Target, an HTH araC/xylS-type domain-containing protein from Puia: MKRKDAQLIREIREFLDQHLYEDHPIIDICRRFTINREKLQAGFHDQVQSTVHAYIIRQRMEKAARRLLDSDDSIKAIALNSGYKKQRSFNKTFKSIFQLTPAAYRRLHQAREEIRP

Starting binder, a 126-residue nanobody: QVQLQESGGGLVQAGGSLRLSCAASGNISNIMNMGWYRQAPGKERELVASISSFGLTVYADSVKGRFTISRDNAKNTVYLQMNSLKPEDTAVYYCAAYQITPPDEYSPSFRVQSYWGQGTQVTVSS

This is the structural model for those sequences.
Amino acid sequence: MKRKDAQLIREIREFLDQHLYEDHPIIDICRRFTINREKLQAGFHDQVQSTVHAYIIRQRMEKAARRLLDSDDSIKAIALNSGYKKQRSFNKTFKSIFQLTPAAYRRLHQAREEIRP
Amino acid sequence: QVQLQESGGGLVQAGGSLRLSCAASGNISNIMNMGWYRQAPGKERELVASISSFGLTVYADSVKGRFTISRDNAKNTVYLQMNSLKPEDTAVYYCAAYQITPPDEYSPSFRVQSYWGQGTQVTVSS
């Protein structure tokens, strides 16, 4: 991947990170950044081994998981901040990706420098 | 499709160590979480440890402080370092990977597909 193309993909990633919970159809990204679909998806695959929308899902779930582990915020608050109207929907999605409920994930995480909860 | 190849099981004395490996191959894009599960005879399969695509780890209470999960992104391989092994750790250990398929024009919601290794026997003698 050429240096110019790699820089453009980084700009798109930054834009998506700053607008994470907005809807991002591929055609709108291509128009905004003047890039064709093939280069966009190939660039994301090269940089993060992911498609554009899989990248968005990953970033949303990473942000939620880090909040679970780094704060005492309620699961309901985290779900709302992640764009879910109902905690049950957030729990279902989280469990499908991490195979644990958000509560179990928080409990079983080995804390940063700590050995046991 | 994702193929998982496990290795590193065997027989060890209590107090010993083993290192399990799980190499992923095939279409490995969009794997969000990988982990190790184990199943002892007459028991349900249980989580041992998992590691997310962004490096967050979880451990079952019974293995915290003794086992360490890690990954080598260059080799697409996840490891389980098992120290201070006990007879109670005797089980078949399975590697699992969880891959998302994001929405597209034919599938309006994302899906998660699980993949499993064949299992590797770990036996800890007293």

The site is mostly helical, running along target residues His53 to Leu69 and Thr93 to His109, with loop segments around Ser50 and Gln99. The nanobody's CDR1 sits near target Ser50 and Arg58, CDR2 reaches from Glu62 to His109, and CDR3 lies over Ile57 and Ile97. Numbering is sequential along each chain, not by an antibody scheme. Substituted residues always belong to the binder, and the partners they touch belong to the target.

All structures and effects on binding described here are computed, not measured. Each mutant is built on and compared with the baseline, the best design so far.

The first mutant combines Asn30Asp and Tyr98Phe. In CDR1, Asn30 hydrogen-bonds to target Ser50 and the Gln49 backbone and rests on Ala54, while Tyr98 in CDR3 lies against Gln99. The pair is predicted to be beneficial and becomes the baseline. Asp30 gives up the backbone bond but keeps Ser50 and forms a salt bridge with Arg58. Phe98 still meets Gln99 without the hydroxyl. The new charge pairing plausibly helps, though neither substitution is tested alone.

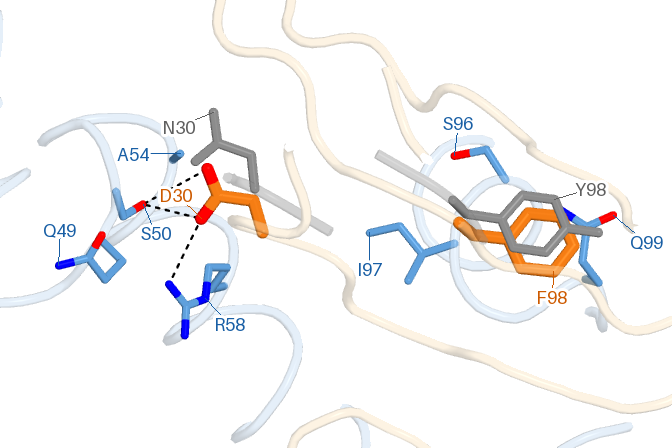
Asn30Asp and Tyr98Phe near target Ser50, Arg58 and Gln99, with old side chains gray, new ones orange and target residues blue. Each close-up shows one of several predicted models, with close polar atoms joined by dashes; only those that persist from model to model count as bonds in the text.

Next come Ser29Asn, Glu105Pro and Tyr106Phe. Ser29 hydrogen-bonds to the target's Gln49 backbone, and the two CDR3 residues have no stable partner. Predicted affinity falls. Asn29 bonds to His45 instead and leans on Gln49, Pro105 and Phe106 stay unengaged, and binder Phe54 loses target Phe98. These small shifts offer no clear explanation.

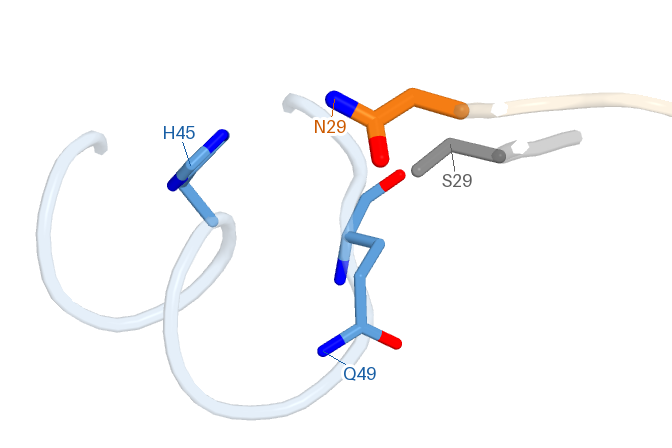
Ser29Asn beside target His45 and Gln49.

Met32Ile and Leu56Ile exchange one hydrophobic side chain for another. Met32 lies on target Arg58 and Ile97, and Leu56 on Ala65, Arg66 and Leu69. The effect is predicted to be neutral, so the baseline stands. Both isoleucines keep those partners, and Ile56 adds Tyr105, although binder Asp30 loses its salt bridge. Both spots appear to accept a differently shaped aliphatic group.

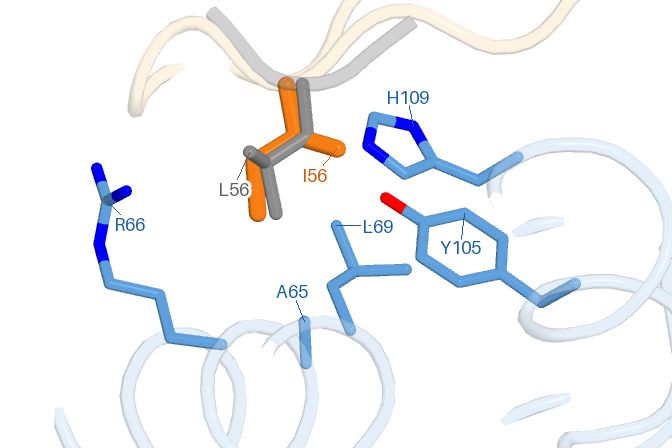
Leu56Ile among target Ala65, Arg66, Leu69 and Tyr105.

Another mutant carries Val58Ala, Ile100Val and Phe110Met. Val58 nestles among target Tyr105, Leu108 and His109; Ile100 covers Ala54, Ile57, Arg58 and Ile97; and Phe110 meets Ile57 and Thr93. This set is expected to reduce affinity sharply. Ala58 reaches only Tyr105, Val100 loses Ala54 and Arg58, and Met110 keeps the old partners. Binder Asp30 also loses its salt bridge. Shortening two well-packed side chains probably leaves nonpolar surface poorly covered.

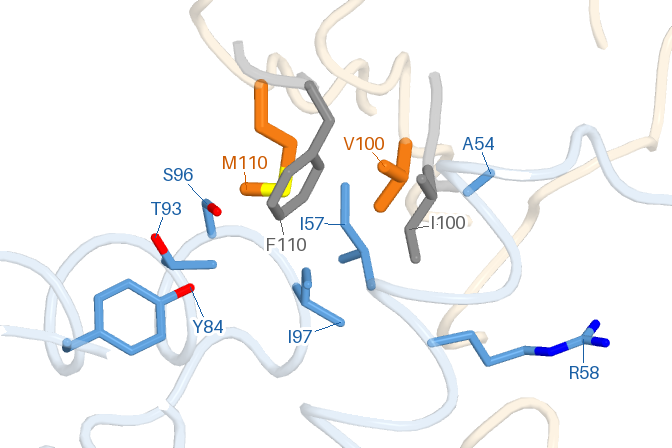
Phe110Met and Ile100Val near target Ile57, Thr93 and Ile97.

Asp30Asn, Leu56Gly and Ile100Val alter the residues facing target Arg58, Leu69 and Ile57, respectively. Together they are predicted to impair binding. Asn30 hydrogen-bonds to Arg58 but cannot pair with its charge, Gly56 only grazes Leu69 and Tyr105, and Val100 makes no lasting contact. With all three CDRs giving something up, the cost cannot be assigned to one.

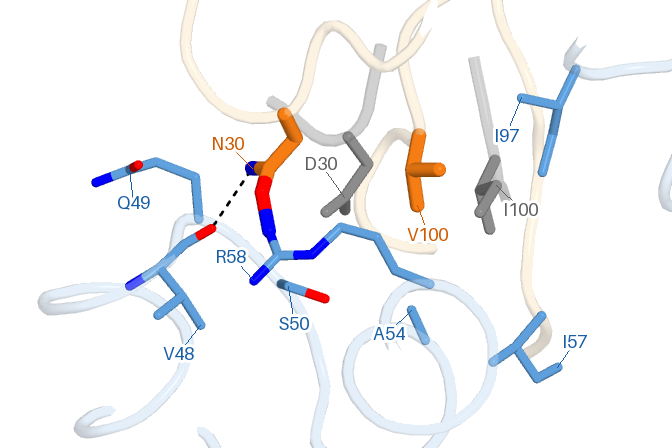
Asp30Asn and Ile100Val near target Ser50, Ile57 and Arg58.

Ser29Asn and Tyr106Phe now return without the proline, again replacing the serine bonded to target Gln49 and an unengaged tyrosine. Predicted affinity is about the same. Asn29 rests on Gln49, and Phe106 stays clear of the target. The comparison points to Glu105Pro as the source of the earlier loss, at least in that combination.

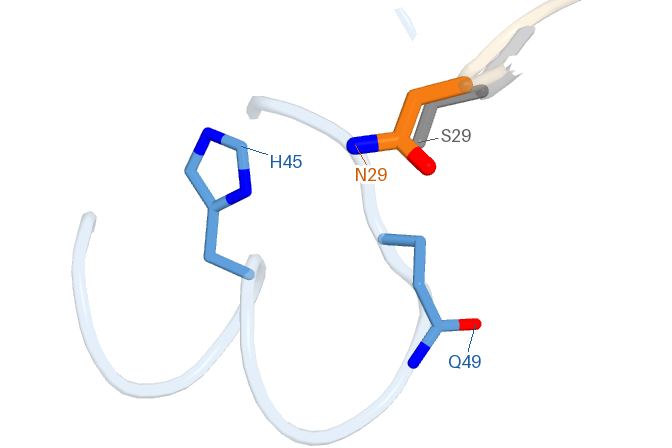
Ser29Asn with target His45 and Gln49.

In CDR3, Phe98Leu and Val112Ala replace residues lying against target Gln99 and against Ser96 and Ile97, respectively. The pair is predicted to be strongly deleterious. No reliable binding arrangement emerges, so new contacts cannot be read. Both side chains shrink beside the same stretch of target, which may remove support for the loop.

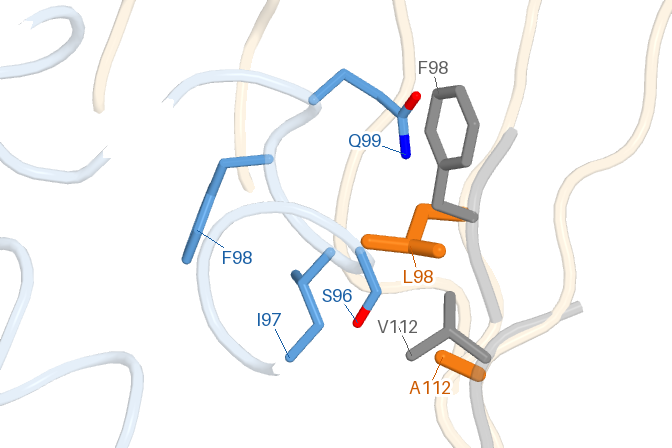
Val112Ala and Phe98Leu overlaid on the baseline pose, near target Ser96, Ile97 and Gln99.

The next mutant brings together Phe54Gln, Glu105Pro and Pro108Ser. Phe54 contacts target Glu62, Ala65 and Phe98 and bonds through its backbone to Arg66; the other two have no steady partner. This combination is expected to enhance affinity, and all three substitutions enter the baseline. Gln54 keeps only Glu62, but neighboring binder Ser53 now hydrogen-bonds to that glutamate. In CDR3, Pro105 meets Gln41, Ser108 meets His53, and the unchanged Tyr106 reaches Ile26.

Proline restricts the backbone, so removing one and adding another may reshape CDR3 and widen its footprint. Glu105Pro also appeared in a poorer mutant, so any benefit from it probably depends on its companions.

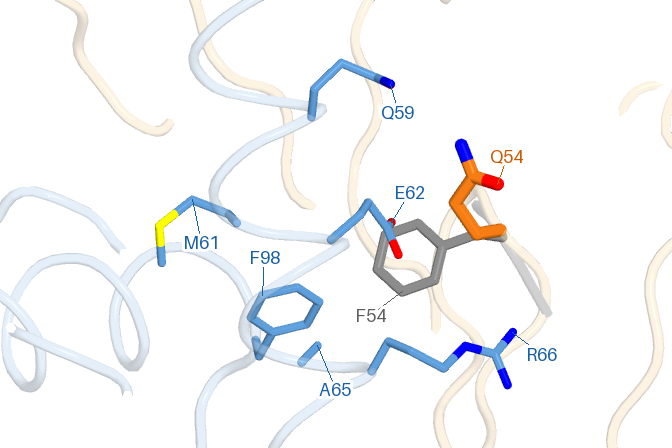
Phe54Gln near target Glu62, Ala65, Arg66 and Phe98.

Leu56Ile is then paired with Tyr59Arg. Leu56 still covers target Ala65, Arg66 and Leu69, whereas Tyr59 just brushes Leu108. The result is predicted to be neutral, and neither is kept. Ile56 again adds Tyr105, while Arg59 gains a backbone bond to Leu108, a hydrogen bond to Gln110 and a salt bridge with Glu113. At this edge of the site, such polar contacts may do little more than replace bonds to water.

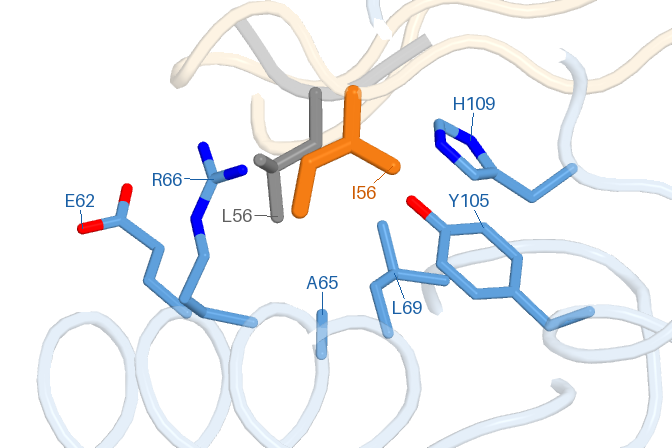
Leu56Ile near target Arg66, Leu69 and Tyr105.

Gln54Tyr, Leu56Trp and Tyr106Pro follow. Gln54 touches target Glu62, Leu56 sits by Leu69, and Tyr106 now spreads over Ile26, Arg37 and Gln41. Predicted affinity falls steeply, and the complex cannot be modelled with confidence. Two large rings could crowd CDR2, while the proline removes an aromatic contact and constrains CDR3.

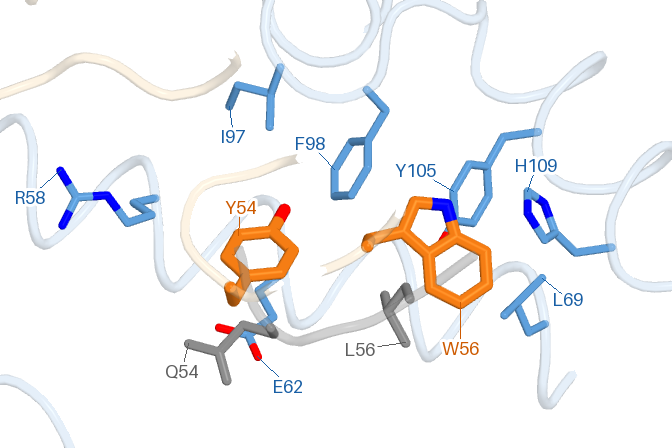
Leu56Trp and Gln54Tyr near target Glu62, Leu69 and Tyr105.

Met32Gln, Gln54Leu and Tyr59Ala come next. Met32 lies against target Arg58, Glu62 and Ile97, Gln54 against Glu62, and Tyr59 lightly against Leu108. Little change in affinity is expected, and the baseline is retained. Gln32 hydrogen-bonds to Arg58 and Glu62 while still touching Ile97, Leu54 stays on Glu62, and Ala59 makes a backbone bond to Leu108. Position 32 borders both charged and nonpolar groups, which may be why glutamine can stand in for methionine.

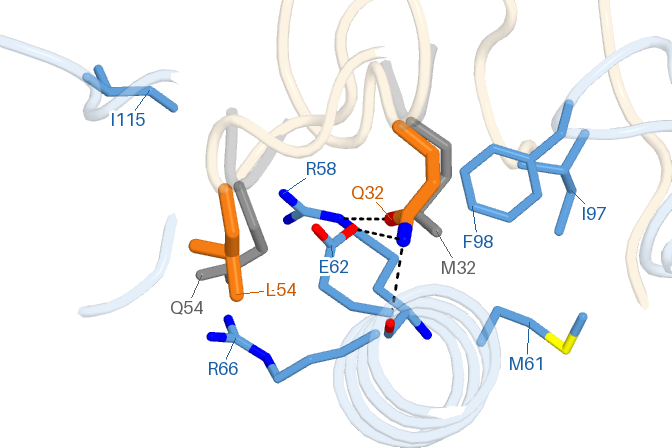
Met32Gln and Gln54Leu near target Arg58, Glu62 and Ile97.

With Gln54Asn, Val58Leu and Phe98Asp, the residues replaced are those touching target Glu62, the Tyr105, Leu108 and His109 cluster, and Gln99. The trio is predicted to impair binding severely and yields no trustworthy pose. A charge in place of the ring at binder position 98 could be costly to shield from water, and leucine may overfill the valine's space, but neither idea is tested separately.

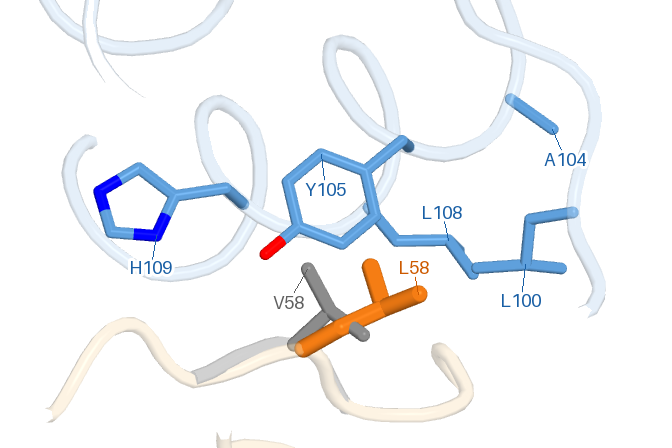
Val58Leu overlaid on the baseline pose, among target Tyr105, Leu108 and His109.

Ser29Glu and Tyr59Lys put charges at opposite edges of the interface, where Ser29 bonds to the target's Gln49 backbone and Tyr59 skims Leu108. They are predicted to be neutral and are not carried forward. Glu29 hydrogen-bonds to His45 and touches Gln49, while Lys59 remains marginal. Both positions seem exposed enough to accept a charge.

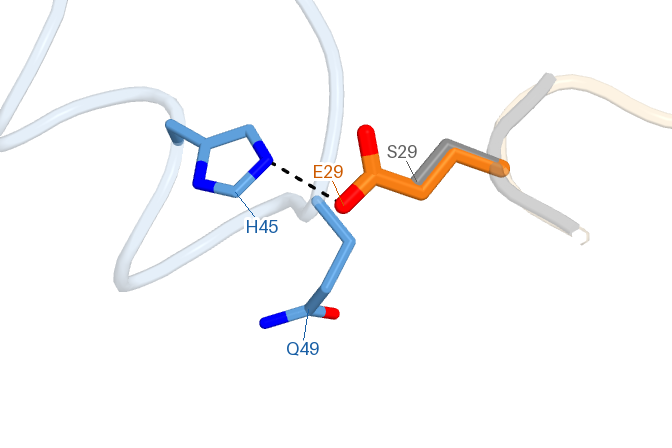
Ser29Glu beside target His45 and Gln49.

Met32Val, Gln54Tyr and Ser107Arg change the two residues on target Glu62 and a serine that hardly reaches His53. This mutant is expected to reduce affinity. Val32 loses Glu62, Tyr54 keeps it and bonds to Gln59, and Arg107 finds no stable partner. Binder Pro105 and Tyr106 both leave target Gln41, so a disturbed CDR3 may contribute.

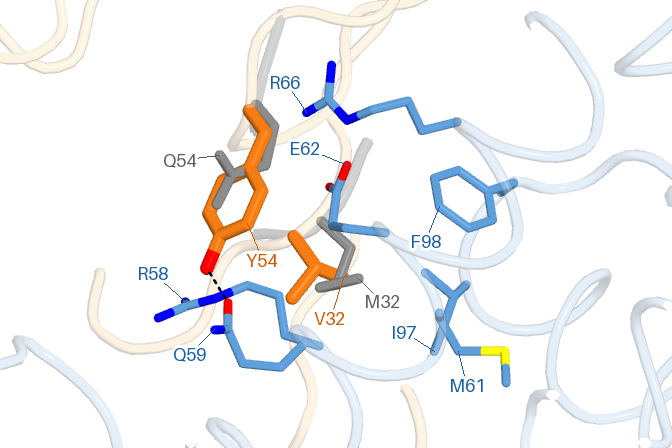
Met32Val and Gln54Tyr near target Arg58, Gln59 and Glu62.

Phe98Met and Pro105His replace the CDR3 residues resting on target Gln99 and Gln41. The combination is predicted to be deleterious. Met98 keeps Gln99 and adds Ile97, but His105 has no steady contact, and binder Asn33 loses its bond to the backbone of target Phe98. Trading two rigid residues for more flexible ones may loosen the loop.

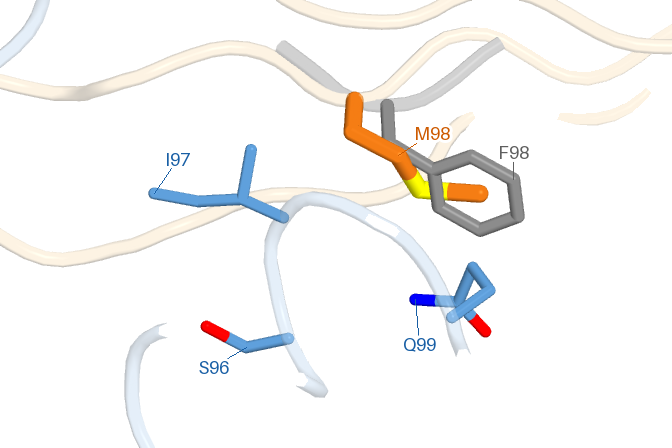
Phe98Met near target Ser96, Ile97 and Gln99.

In CDR1, Ser29His and Asp30Gln alter the serine bonded to target Gln49 and the aspartate held by Ser50 and Arg58. Predicted affinity falls markedly. His29 merely brushes Val48 and Gln49, while Gln30 hydrogen-bonds to Arg58 without the salt bridge or the Ser50 bond. Since position 29 has tolerated other residues, losing the aspartate is the likelier cause, though histidine may add to it.

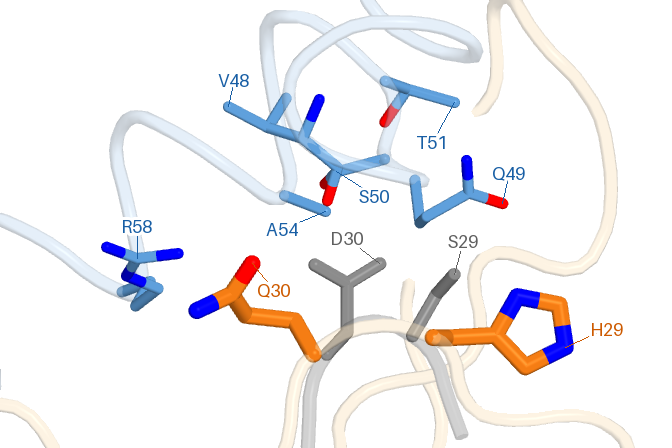
Asp30Gln and Ser29His near target Gln49, Ser50 and Arg58.

Phe98Glu and Tyr106Gly replace two CDR3 aromatics, one on target Gln99 and the other on Ile26, Arg37 and Gln41. A large reduction in affinity is expected, and the binder's placement becomes uncertain. Glycine has no side chain to cover the tyrosine's patch, and glutamate is probably a poor substitute for a nonpolar ring.

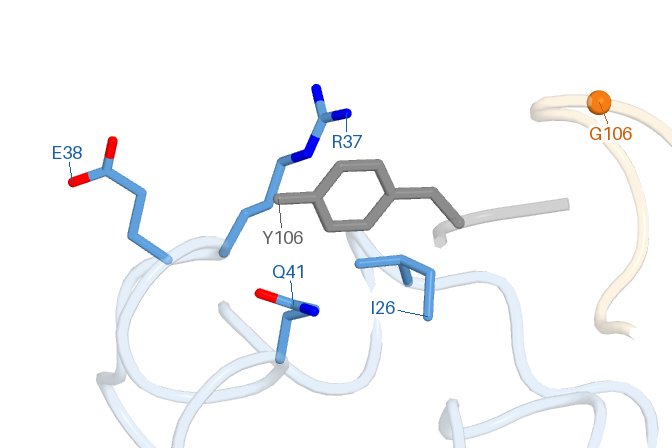
Tyr106Gly overlaid on the baseline pose, near target Ile26, Arg37 and Gln41.

Asp30Phe and Tyr59Trp introduce large rings where the aspartate engages target Ser50 and Arg58 and the tyrosine grazes Leu108. They are predicted to impair binding. Phe30 spreads across Val48, Ser50, Ala54, Tyr55 and Arg58, while Trp59 remains peripheral. The broader packing apparently does not repay the lost polar bonds.

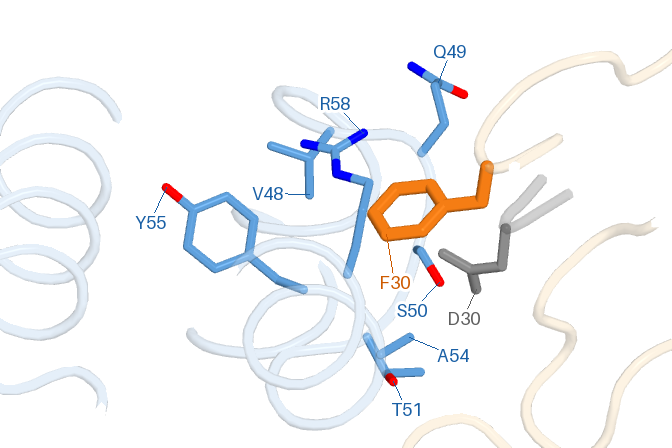
Asp30Phe among target Val48, Ser50, Ala54, Tyr55 and Arg58.

The best design overall carries Asn30Asp, Phe54Gln, Tyr98Phe, Glu105Pro and Pro108Ser. It is predicted to bind far better than the starting nanobody, with a confidently modelled interface.

Final binder: QVQLQESGGGLVQAGGSLRLSCAASGNISDIMNMGWYRQAPGKERELVASISSQGLTVYADSVKGRFTISRDNAKNTVYLQMNSLKPEDTAVYYCAAFQITPPDPYSSSFRVQSYWGQGTQVTVSS

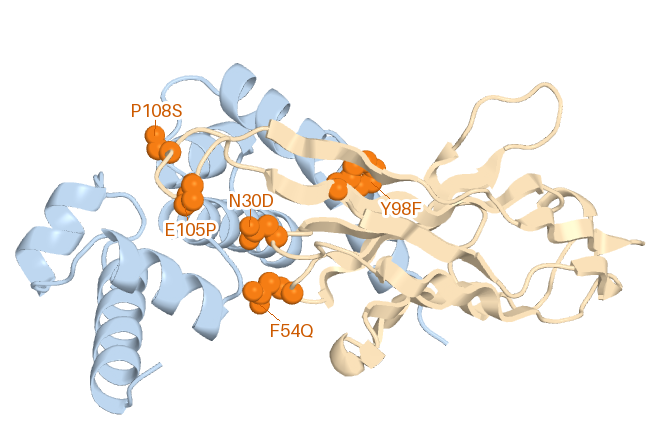
The final complex, with the target pale blue, the binder pale orange and side chains that differ from the start shown as orange spheres.

For this target, the predictions favor a well-filled nonpolar center flanked by polar anchors, although substitutions were always tested in groups and single-position lessons are inferences. Binder Ile100, Phe110 and Val112 cover the surface around target Ile57 and Ile97. Binder position 56 suits leucine or isoleucine against target Leu69, and position 58 suits valine against Tyr105, Leu108 and His109. Position 98 does best with phenylalanine beside target Gln99, as every mutant with a nonaromatic residue there lowers predicted affinity.

Around that center, the predictions favor aspartate at binder position 30 for target Ser50 and Arg58, and glutamine or leucine at 54, with binder Ser52 and Ser53 bonding to target Glu62. They also favor keeping binder Pro105, Tyr106 and Ser108 together, extending CDR3 toward target Gln41, Ile26 and His53. Binder positions 29, 32 and 59 accept several side chains, with no predicted gain from their extra polar bonds. The changes to avoid are shrinking the packed hydrophobic residues, adding bulky rings at binder positions 54 and 56, placing an acid at 98 and removing the charge at 30.